User: The target is a DNA-binding NarL/FixJ family response regulator from Armatimonas: MSTQPNRITTSCPLTPALKNLLETAVLLRTTNNKILADYLCVSEETVKSGFRRIGQQIQTHSRSETLLHALLQGWVVPPFEFRS

The starting binder is a nanobody: EVQLVESGGGLVQPGGSLRLSCAASGRSISKYDLAWYRQAPGKGRELVAGIISTGTALYADSVKGRFTISRDNAKNTLYLQMNSLRPEDTAVYYCAAERWYDDDDDDTVDGEFYYWGQGTLVTVSS

Predicted complex (target, then binder):
Amino acid sequence: MSTQPNRITTSCPLTPALKNLLETAVLLRTTNNKILADYLCVSEETVKSGFRRIGQQIQTHSRSETLLHALLQGWVVPPFEFRS
Amino acid sequence: EVQLVESGGGLVQPGGSLRLSCAASGRSISKYDLAWYRQAPGKGRELVAGIISTGTALYADSVKGRFTISRDNAKNTLYLQMNSLRPEDTAVYYCAAERWYDDDDDDTVDGEFYYWGQGTLVTVSS
Repeated sequence: MSTQPNRITTSCPLTPALKNLLETAVLLRTTNNKILADYLCVSEETVKSGFRRIGQQIQTHSRSETLLHALLQGWVVPPFEFRS
Repeated sequence: EVQLVESGGGLVQPGGSLRLSCAASGRSISKYDLAWYRQAPGKGRELVAGIISTGTALYADSVKGRFTISRDNAKNTLYLQMNSLRPEDTAVYYCAAERWYDDDDDDTVDGEFYYWGQGTLVTVSS
């Protein structure tokens, strides 16, 4: 169980692979195709297709919008180890 | 670099309202996604509301209908209007400015991608 009190949590409509793509983007703080593809051991085209499919499914226009949506829905967990 | 300073926190009774401000300096926030996070005592930090650079606002279910996020790019300031406050809203509230490295067109923005403020305490108690 990863649900926290006071956290937005909705049922995630994404396949495990697509959810993992978003989790990786948050972990690495990037949507760069090559960086994500290297980390995930997939092709850059797989990364591009993954983001396209997510955007079509949740009706977002950019990767940053997609990530914000996923973070607010509680599908992925934002990194909290930051210093100003 | 971007520096963020929150203000507007304080003690308020249940059912009350507060308006938080987050003044940014160093760089225009117009291209940043902005967000408010909060951390209650003994809990993890959670996302409360976000507003993307193009203006779409999204909210955690626990605050929908009670909180309103807004941005004023001309004043370089992010706001959170909090109405109908409850004791469970008690937390330190942090503003954040995020710029994801976008690779859809192989274009990238140099610089820092995550900035946080120092936090402002909101206590909802009778």

Where is the site?

Advisor: It spans target helix residues, including Ser64, Glu65, Leu68, His69 and Leu72, and loops around Arg29 to Asn32 and Pro78 to Arg83. Numbering is sequential along each chain, without an antibody scheme. All structures and outcomes here are computed, not measured.

User: Sort Y114V, in the binder's CDR3, into stronger, weaker or unchanged.

Advisor: The starting design has no reliable pose, so Tyr114's contacts are unknown. Predicted binding is about unchanged. Val114 rests against target Arg29, but the start remains the working design.

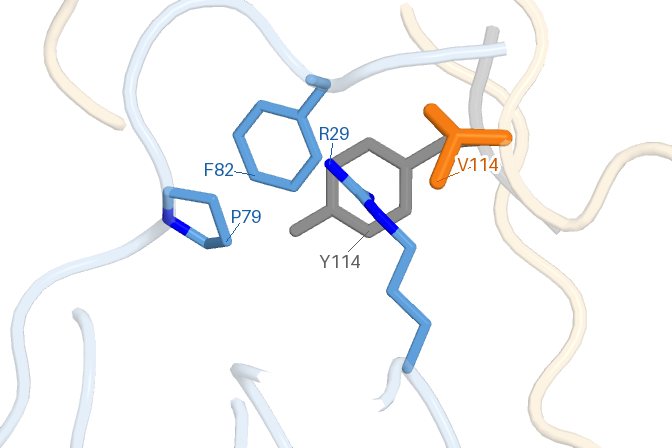
Y114V is shown with target Arg29, Pro79 and Phe82, with the old side chain gray, the new orange and the target blue. The close-ups each come from a single predicted structure, whose polar contacts are dashed; the text goes by what most predictions agree on, which may be fewer bonds.

User: Would L58V, in CDR2, outcompete the working design?

Advisor: Plausibly not; they look evenly matched in the predictions. Neither docks convincingly, leaving no contacts to interpret.

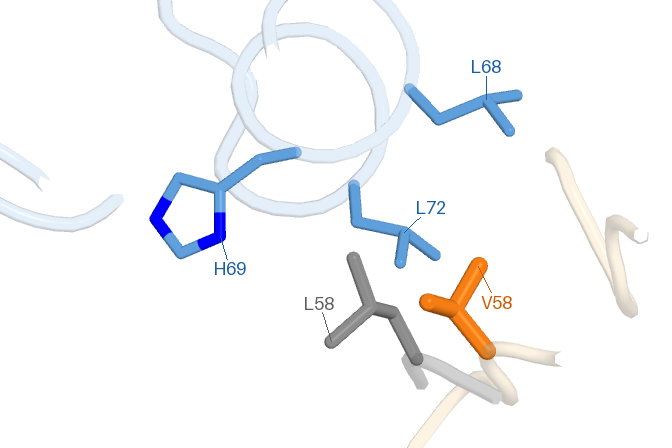
L58V is shown with target Leu68, His69 and Leu72.

User: What would you expect from D33N in CDR1 with G50M in CDR2?

Advisor: Expect weaker binding. The pair removes a charge and adds bulk, but the pose stays uncertain and neither mutation can be singled out.

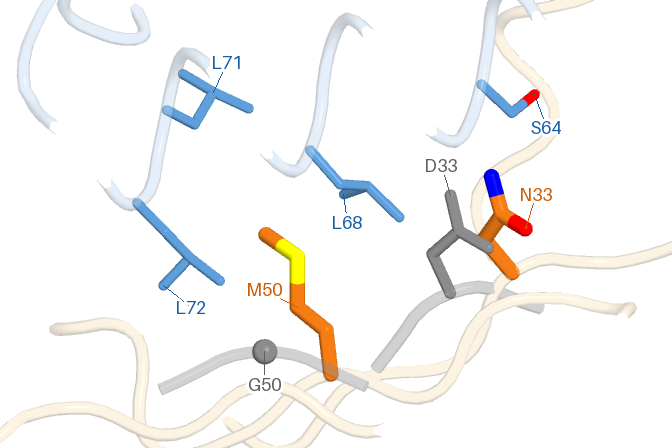
D33N and G50M are shown with target Ser64, Leu68, Leu71 and Leu72.

User: Should G50K bind worse than the working design?

Advisor: Yes, it is predicted to. A long, charged side chain replaces none at all, though no dependable pose shows why that hurts.

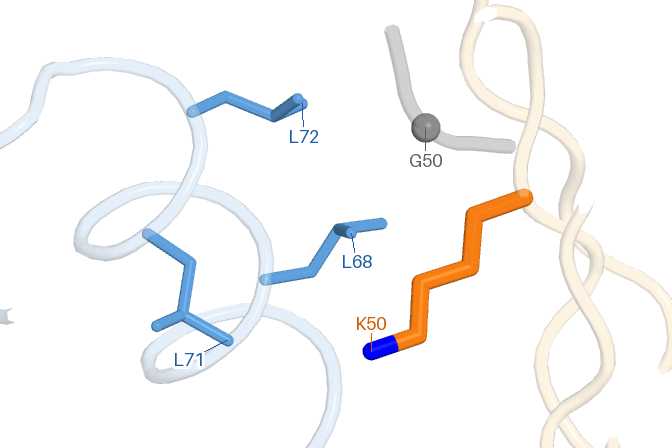
G50K is shown with target Leu68, Leu71 and Leu72.

User: Does G50D with I52L, both in CDR2, gain or lose affinity?

Advisor: It loses predicted affinity. The binder's placement is still unresolved, so contacts cannot explain it.

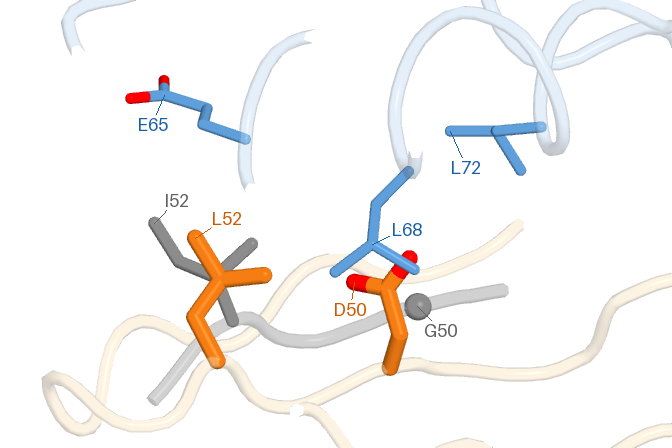
G50D and I52L are shown with target Glu65, Leu68 and Leu72.

User: Is Y101Q with D102T, in CDR3, likely to make the binder stickier?

Advisor: Yes, it is predicted to be stickier, and becomes the working design. A pose emerges: Gln101 lies against target Thr30, and its backbone hydrogen-bonds to Thr30 and the backbones of Arg29, Thr31 and Asn32. Thr102 only grazes target Thr31 and Asn32. Together, the mutations may help the two loops pair.

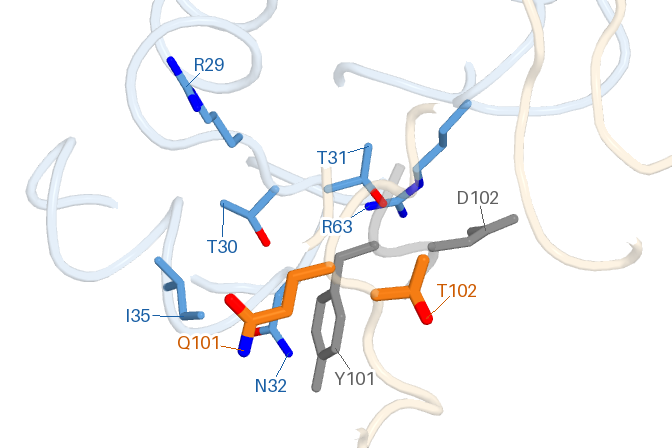
Y101Q and D102T are shown with target Arg29, Thr30, Thr31 and Asn32.

User: Where does G50W fall: stronger, weaker or unchanged?

Advisor: Gly50 now just brushes target Leu68. Predicted binding is far weaker with tryptophan, and the pose becomes unreliable. Every replacement tried here, alone or paired, fares worse, suggesting little room for a side chain.

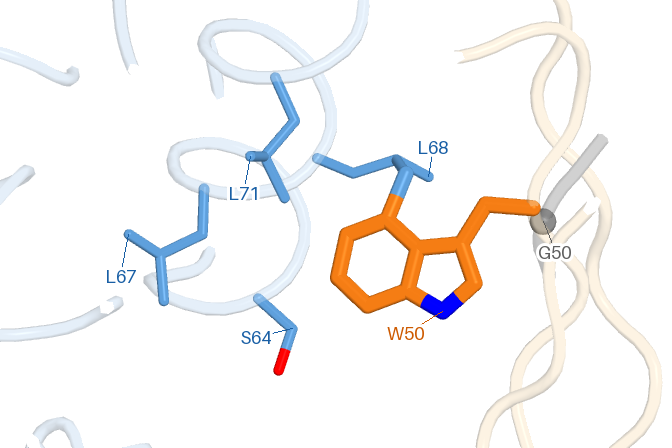
G50W is shown with target Ser64, Leu67, Leu68 and Leu71.

User: Would L58E outcompete the working design?

Advisor: Leu58 sits against target Leu68, His69 and Leu72. The variant is predicted to win and is carried forward. Glu58 keeps those contacts and hydrogen-bonds to His69, while binder Ile52 gains contact with target Leu68. Glutamate's carbon stem probably preserves packing while its tip supplies a polar partner.

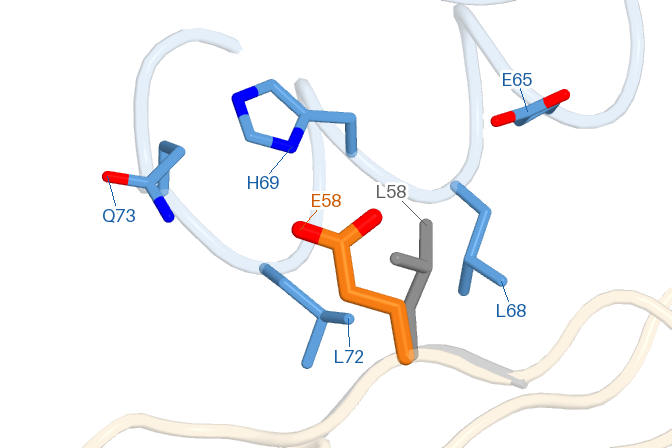
L58E is shown with target Leu68, His69 and Leu72.

User: What should I expect from Y59L, in CDR2, with Y114V?

Advisor: Tyr59 skims target Leu72, and Tyr114 leans on target Arg29. Expect stronger binding, probably; both mutations are kept. Leu59 and Val114 touch those respective partners only lightly, and binder Trp100 gains contact with target Thr31. These contacts offer no clear cause, and Y114V alone is neutral in the starting design.

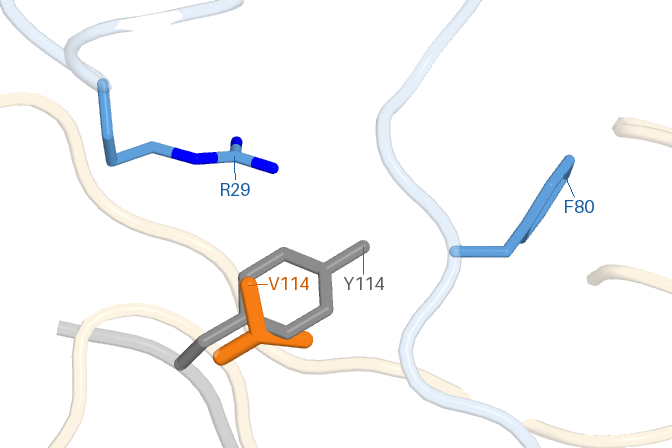
Y114V is shown with target Arg29 and Phe80.

User: Should E98I, in CDR3, bind worse?

Advisor: Glu98 forms a salt bridge with target Arg29. Even so, the variant is predicted to bind better and becomes the working design. Binder Ile98, Phe113 and Val114 now gather on target Phe80, with Phe113 also reaching Pro79, while binder Trp100 leaves target Thr30 and Thr31. The hydrophobic cluster apparently outweighs the lost salt bridge.

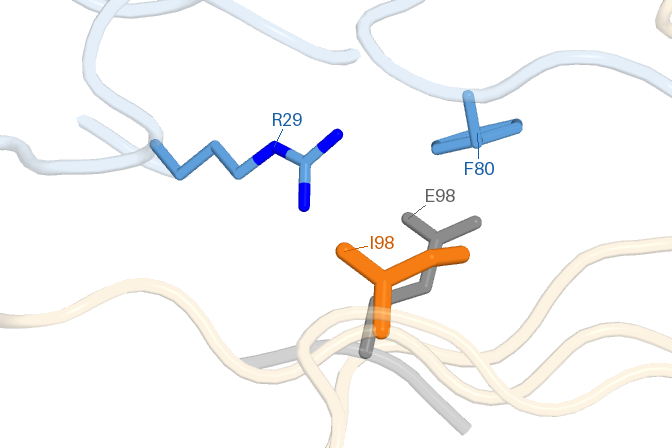
E98I is shown with target Arg29 and Phe80.

User: Does D33Y with Q101Y gain or lose affinity?

Advisor: Asp33 hydrogen-bonds to target Ser64, and Gln101's backbone to target Arg29, Thr30 and Thr31. Predicted affinity falls sharply. Tyr101 keeps those backbone bonds, but Tyr33 trades its bond for contact with target Leu68, and binder Tyr37 loses target Phe80. That casts suspicion on D33Y, although this round does not isolate it.

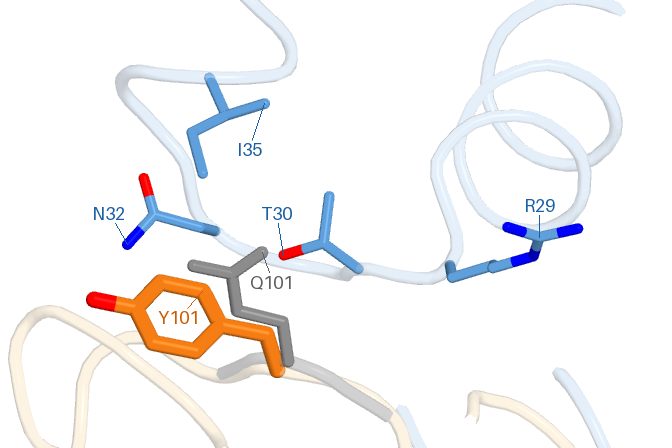
Q101Y is shown with target Arg29, Thr30, Asn32 and Ile35.

User: Is I52Y likely to make the binder stickier?

Advisor: Ile52 nestles against target Ser64 and Glu65. The variant is predicted to be much less sticky. Tyr52 meets Glu65 and Leu68, and binder Trp100 reaches Ser64, but binder Arg45, Thr56 and Glu58 lose target Phe82, Glu65 and Leu68, respectively. The ring may be too bulky.

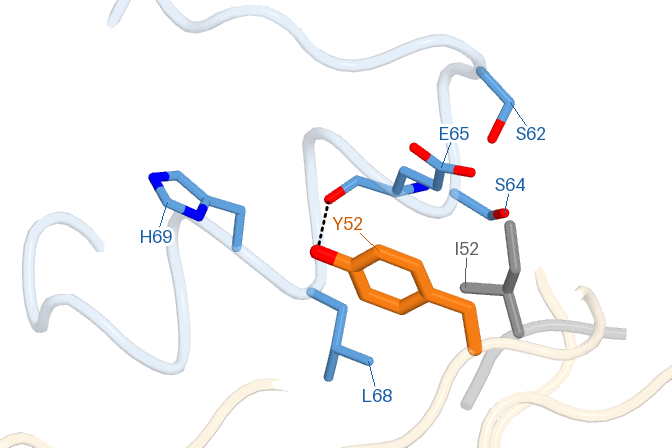
I52Y is shown with target Ser64, Glu65 and Leu68.

User: How would you sort I52H: stronger, weaker or unchanged?

Advisor: Replacing the same isoleucine gives far weaker predicted binding. His52 still meets target Ser64 and Glu65, and binder Trp100 reaches Ser64. However, binder Asp33 loses its hydrogen bond, and Arg45 and Glu58 again lose target Phe82 and Leu68. Both rings seem to fit worse than a branched aliphatic chain.

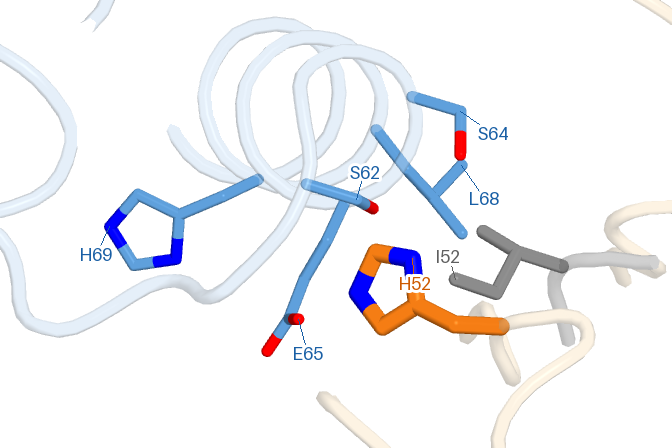
I52H is shown with target Ser64, Glu65 and Leu68.

User: Would the double reversion E58L and L59Y outcompete the working design?

Advisor: Glu58 contacts target Leu68, His69 and Leu72, hydrogen-bonding to His69, while Leu59 grazes Leu72. The variant is predicted to lose. Leu58 keeps only the two leucine contacts, and Tyr59 stays peripheral, so losing His69 is a plausible cause.

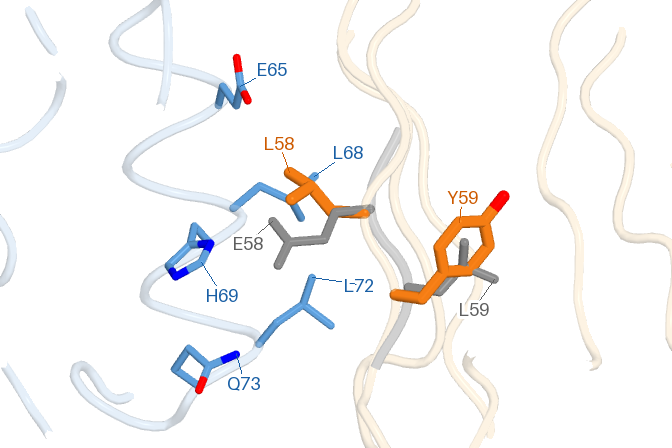
E58L and L59Y are shown with target Leu68, His69 and Leu72.

User: What would you expect from E58L with Q101A?

Advisor: Glu58 bonds to target His69, and Gln101 pairs with the target's Arg29 to Thr31 stretch. Expect weaker binding, likely. Ala101 preserves that pairing, and binder Asp103 gains packing with target Asn32. Leu58 keeps all three neighbors but lacks the hydrogen bond, the likelier cost.

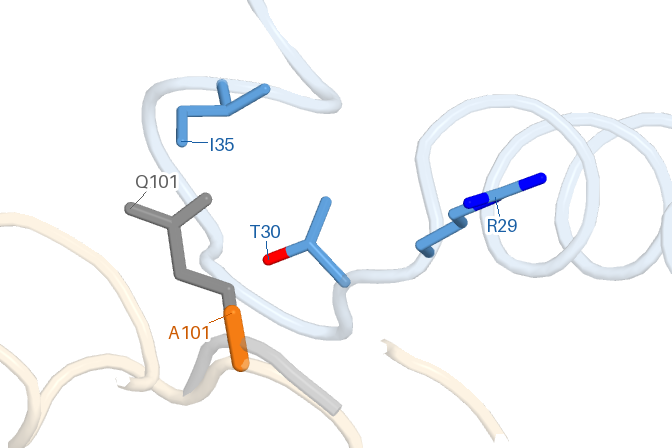
Q101A is shown with target Arg29, Thr30 and Ile35.

User: Should V114I bind worse than the working design?

Advisor: Val114 lies against target Phe80. Predicted binding is about the same, so valine stays. Ile114 keeps that contact, and binder Trp100 picks up target Thr30. Either branched side chain seems sufficient.

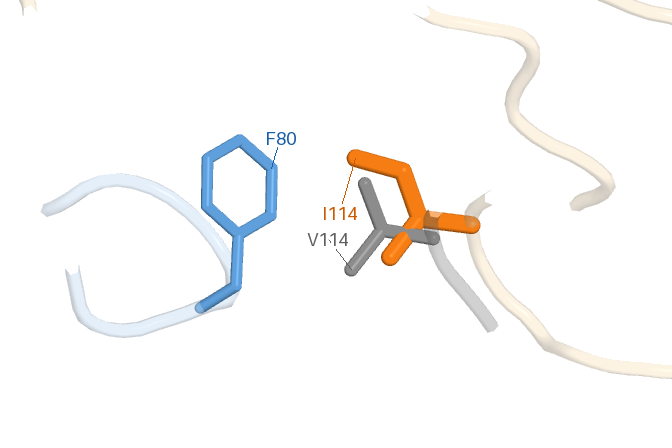
V114I is shown with target Phe80.

User: Does E58L with the CDR3 mutation G111K gain or lose affinity?

Advisor: Glu58 has its bond to target His69, while Gly111 makes no lasting contact. The pair loses predicted affinity. Lys111 finds no steady partner, and Leu58 packs without the bond. Binder Ile98 and Phe113 gain target Phe82, and Trp100 gains target Leu71; binder Tyr37 and Phe113 lose target Phe80, and Ile52 loses target Ser64. The missing bond may again matter, as every E58L variant falls behind.

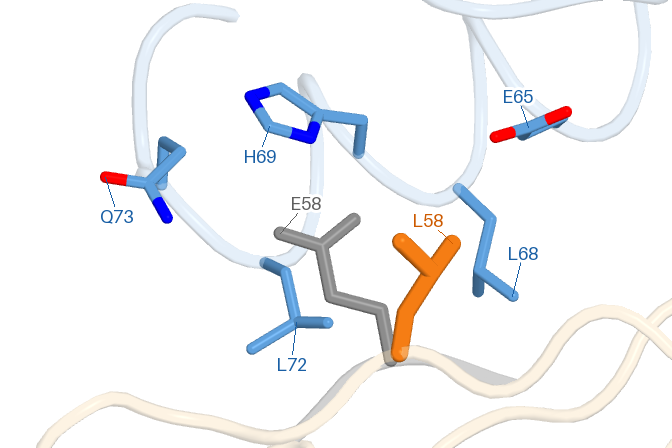
E58L is shown with target Leu68, His69 and Leu72.

User: Is E58H likely to make the binder stickier?

Advisor: It replaces the same glutamate beside target Leu68, His69 and Leu72. Predicted binding is roughly unchanged, so Glu58 stays. His58 touches all three plus Glu65, hydrogen-bonding to Glu65 and His69, while contacts around target Phe80 and Phe82 reshuffle. Hydrogen bonding here probably matters more than negative charge.

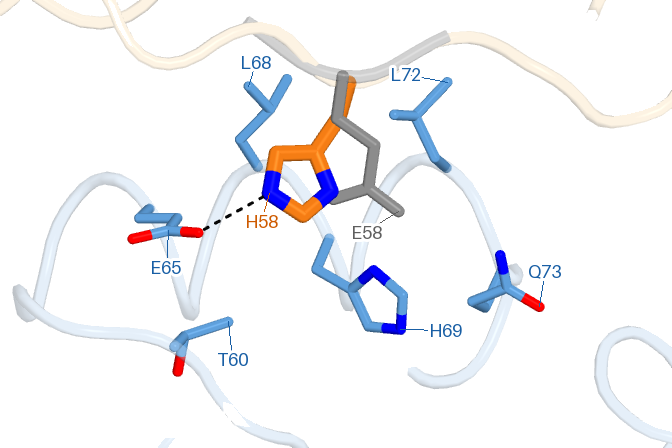
E58H is shown with target Glu65, Leu68, His69 and Leu72.

User: Which design is best overall, and what does this target want?

Advisor: The best carries L58E, Y59L, E98I, Y101Q, D102T and Y114V. It has a confidently modelled interface and is predicted to bind far better than the start: EVQLVESGGGLVQPGGSLRLSCAASGRSISKYDLAWYRQAPGKGRELVAGIISTGTAELADSVKGRFTISRDNAKNTLYLQMNSLRPEDTAVYYCAAIRWQTDDDDDTVDGEFVYWGQGTLVTVSS

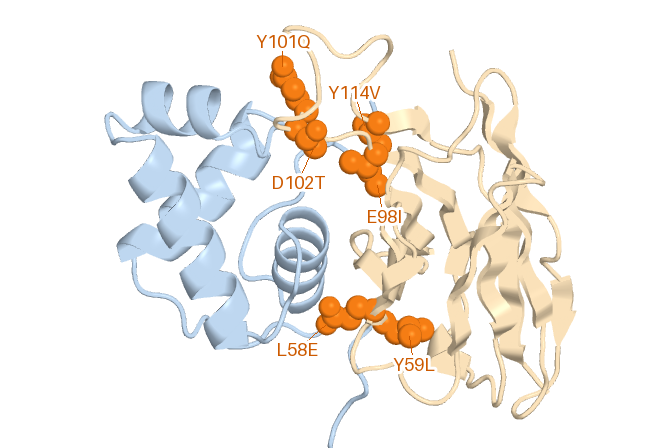
The whole complex is shown with the target pale blue, the binder pale orange and the mutated side chains as orange spheres.

The predictions favor hydrophobic cover for target Phe80 and Phe82, supplied by binder Ile98, Phe113 and valine or isoleucine at 114, alongside framework Tyr37, Arg45 and Trp116. Against the target helix, they favor Ile52, Asp33 bonded to target Ser64, and a residue at 58 that both packs and hydrogen-bonds to target His69, such as glutamate or histidine.

In CDR3, Trp100 lies against target Val26, Arg29 and Leu67. Binder position 101 holds the target loop mainly through its backbone, and Thr102 and Asp103 extend the hydrogen bonding to target Asn32.

The predictions argue against adding a side chain at binder position 50, placing a ring at 52, returning to leucine at 58 and, less certainly, putting tyrosine at 33.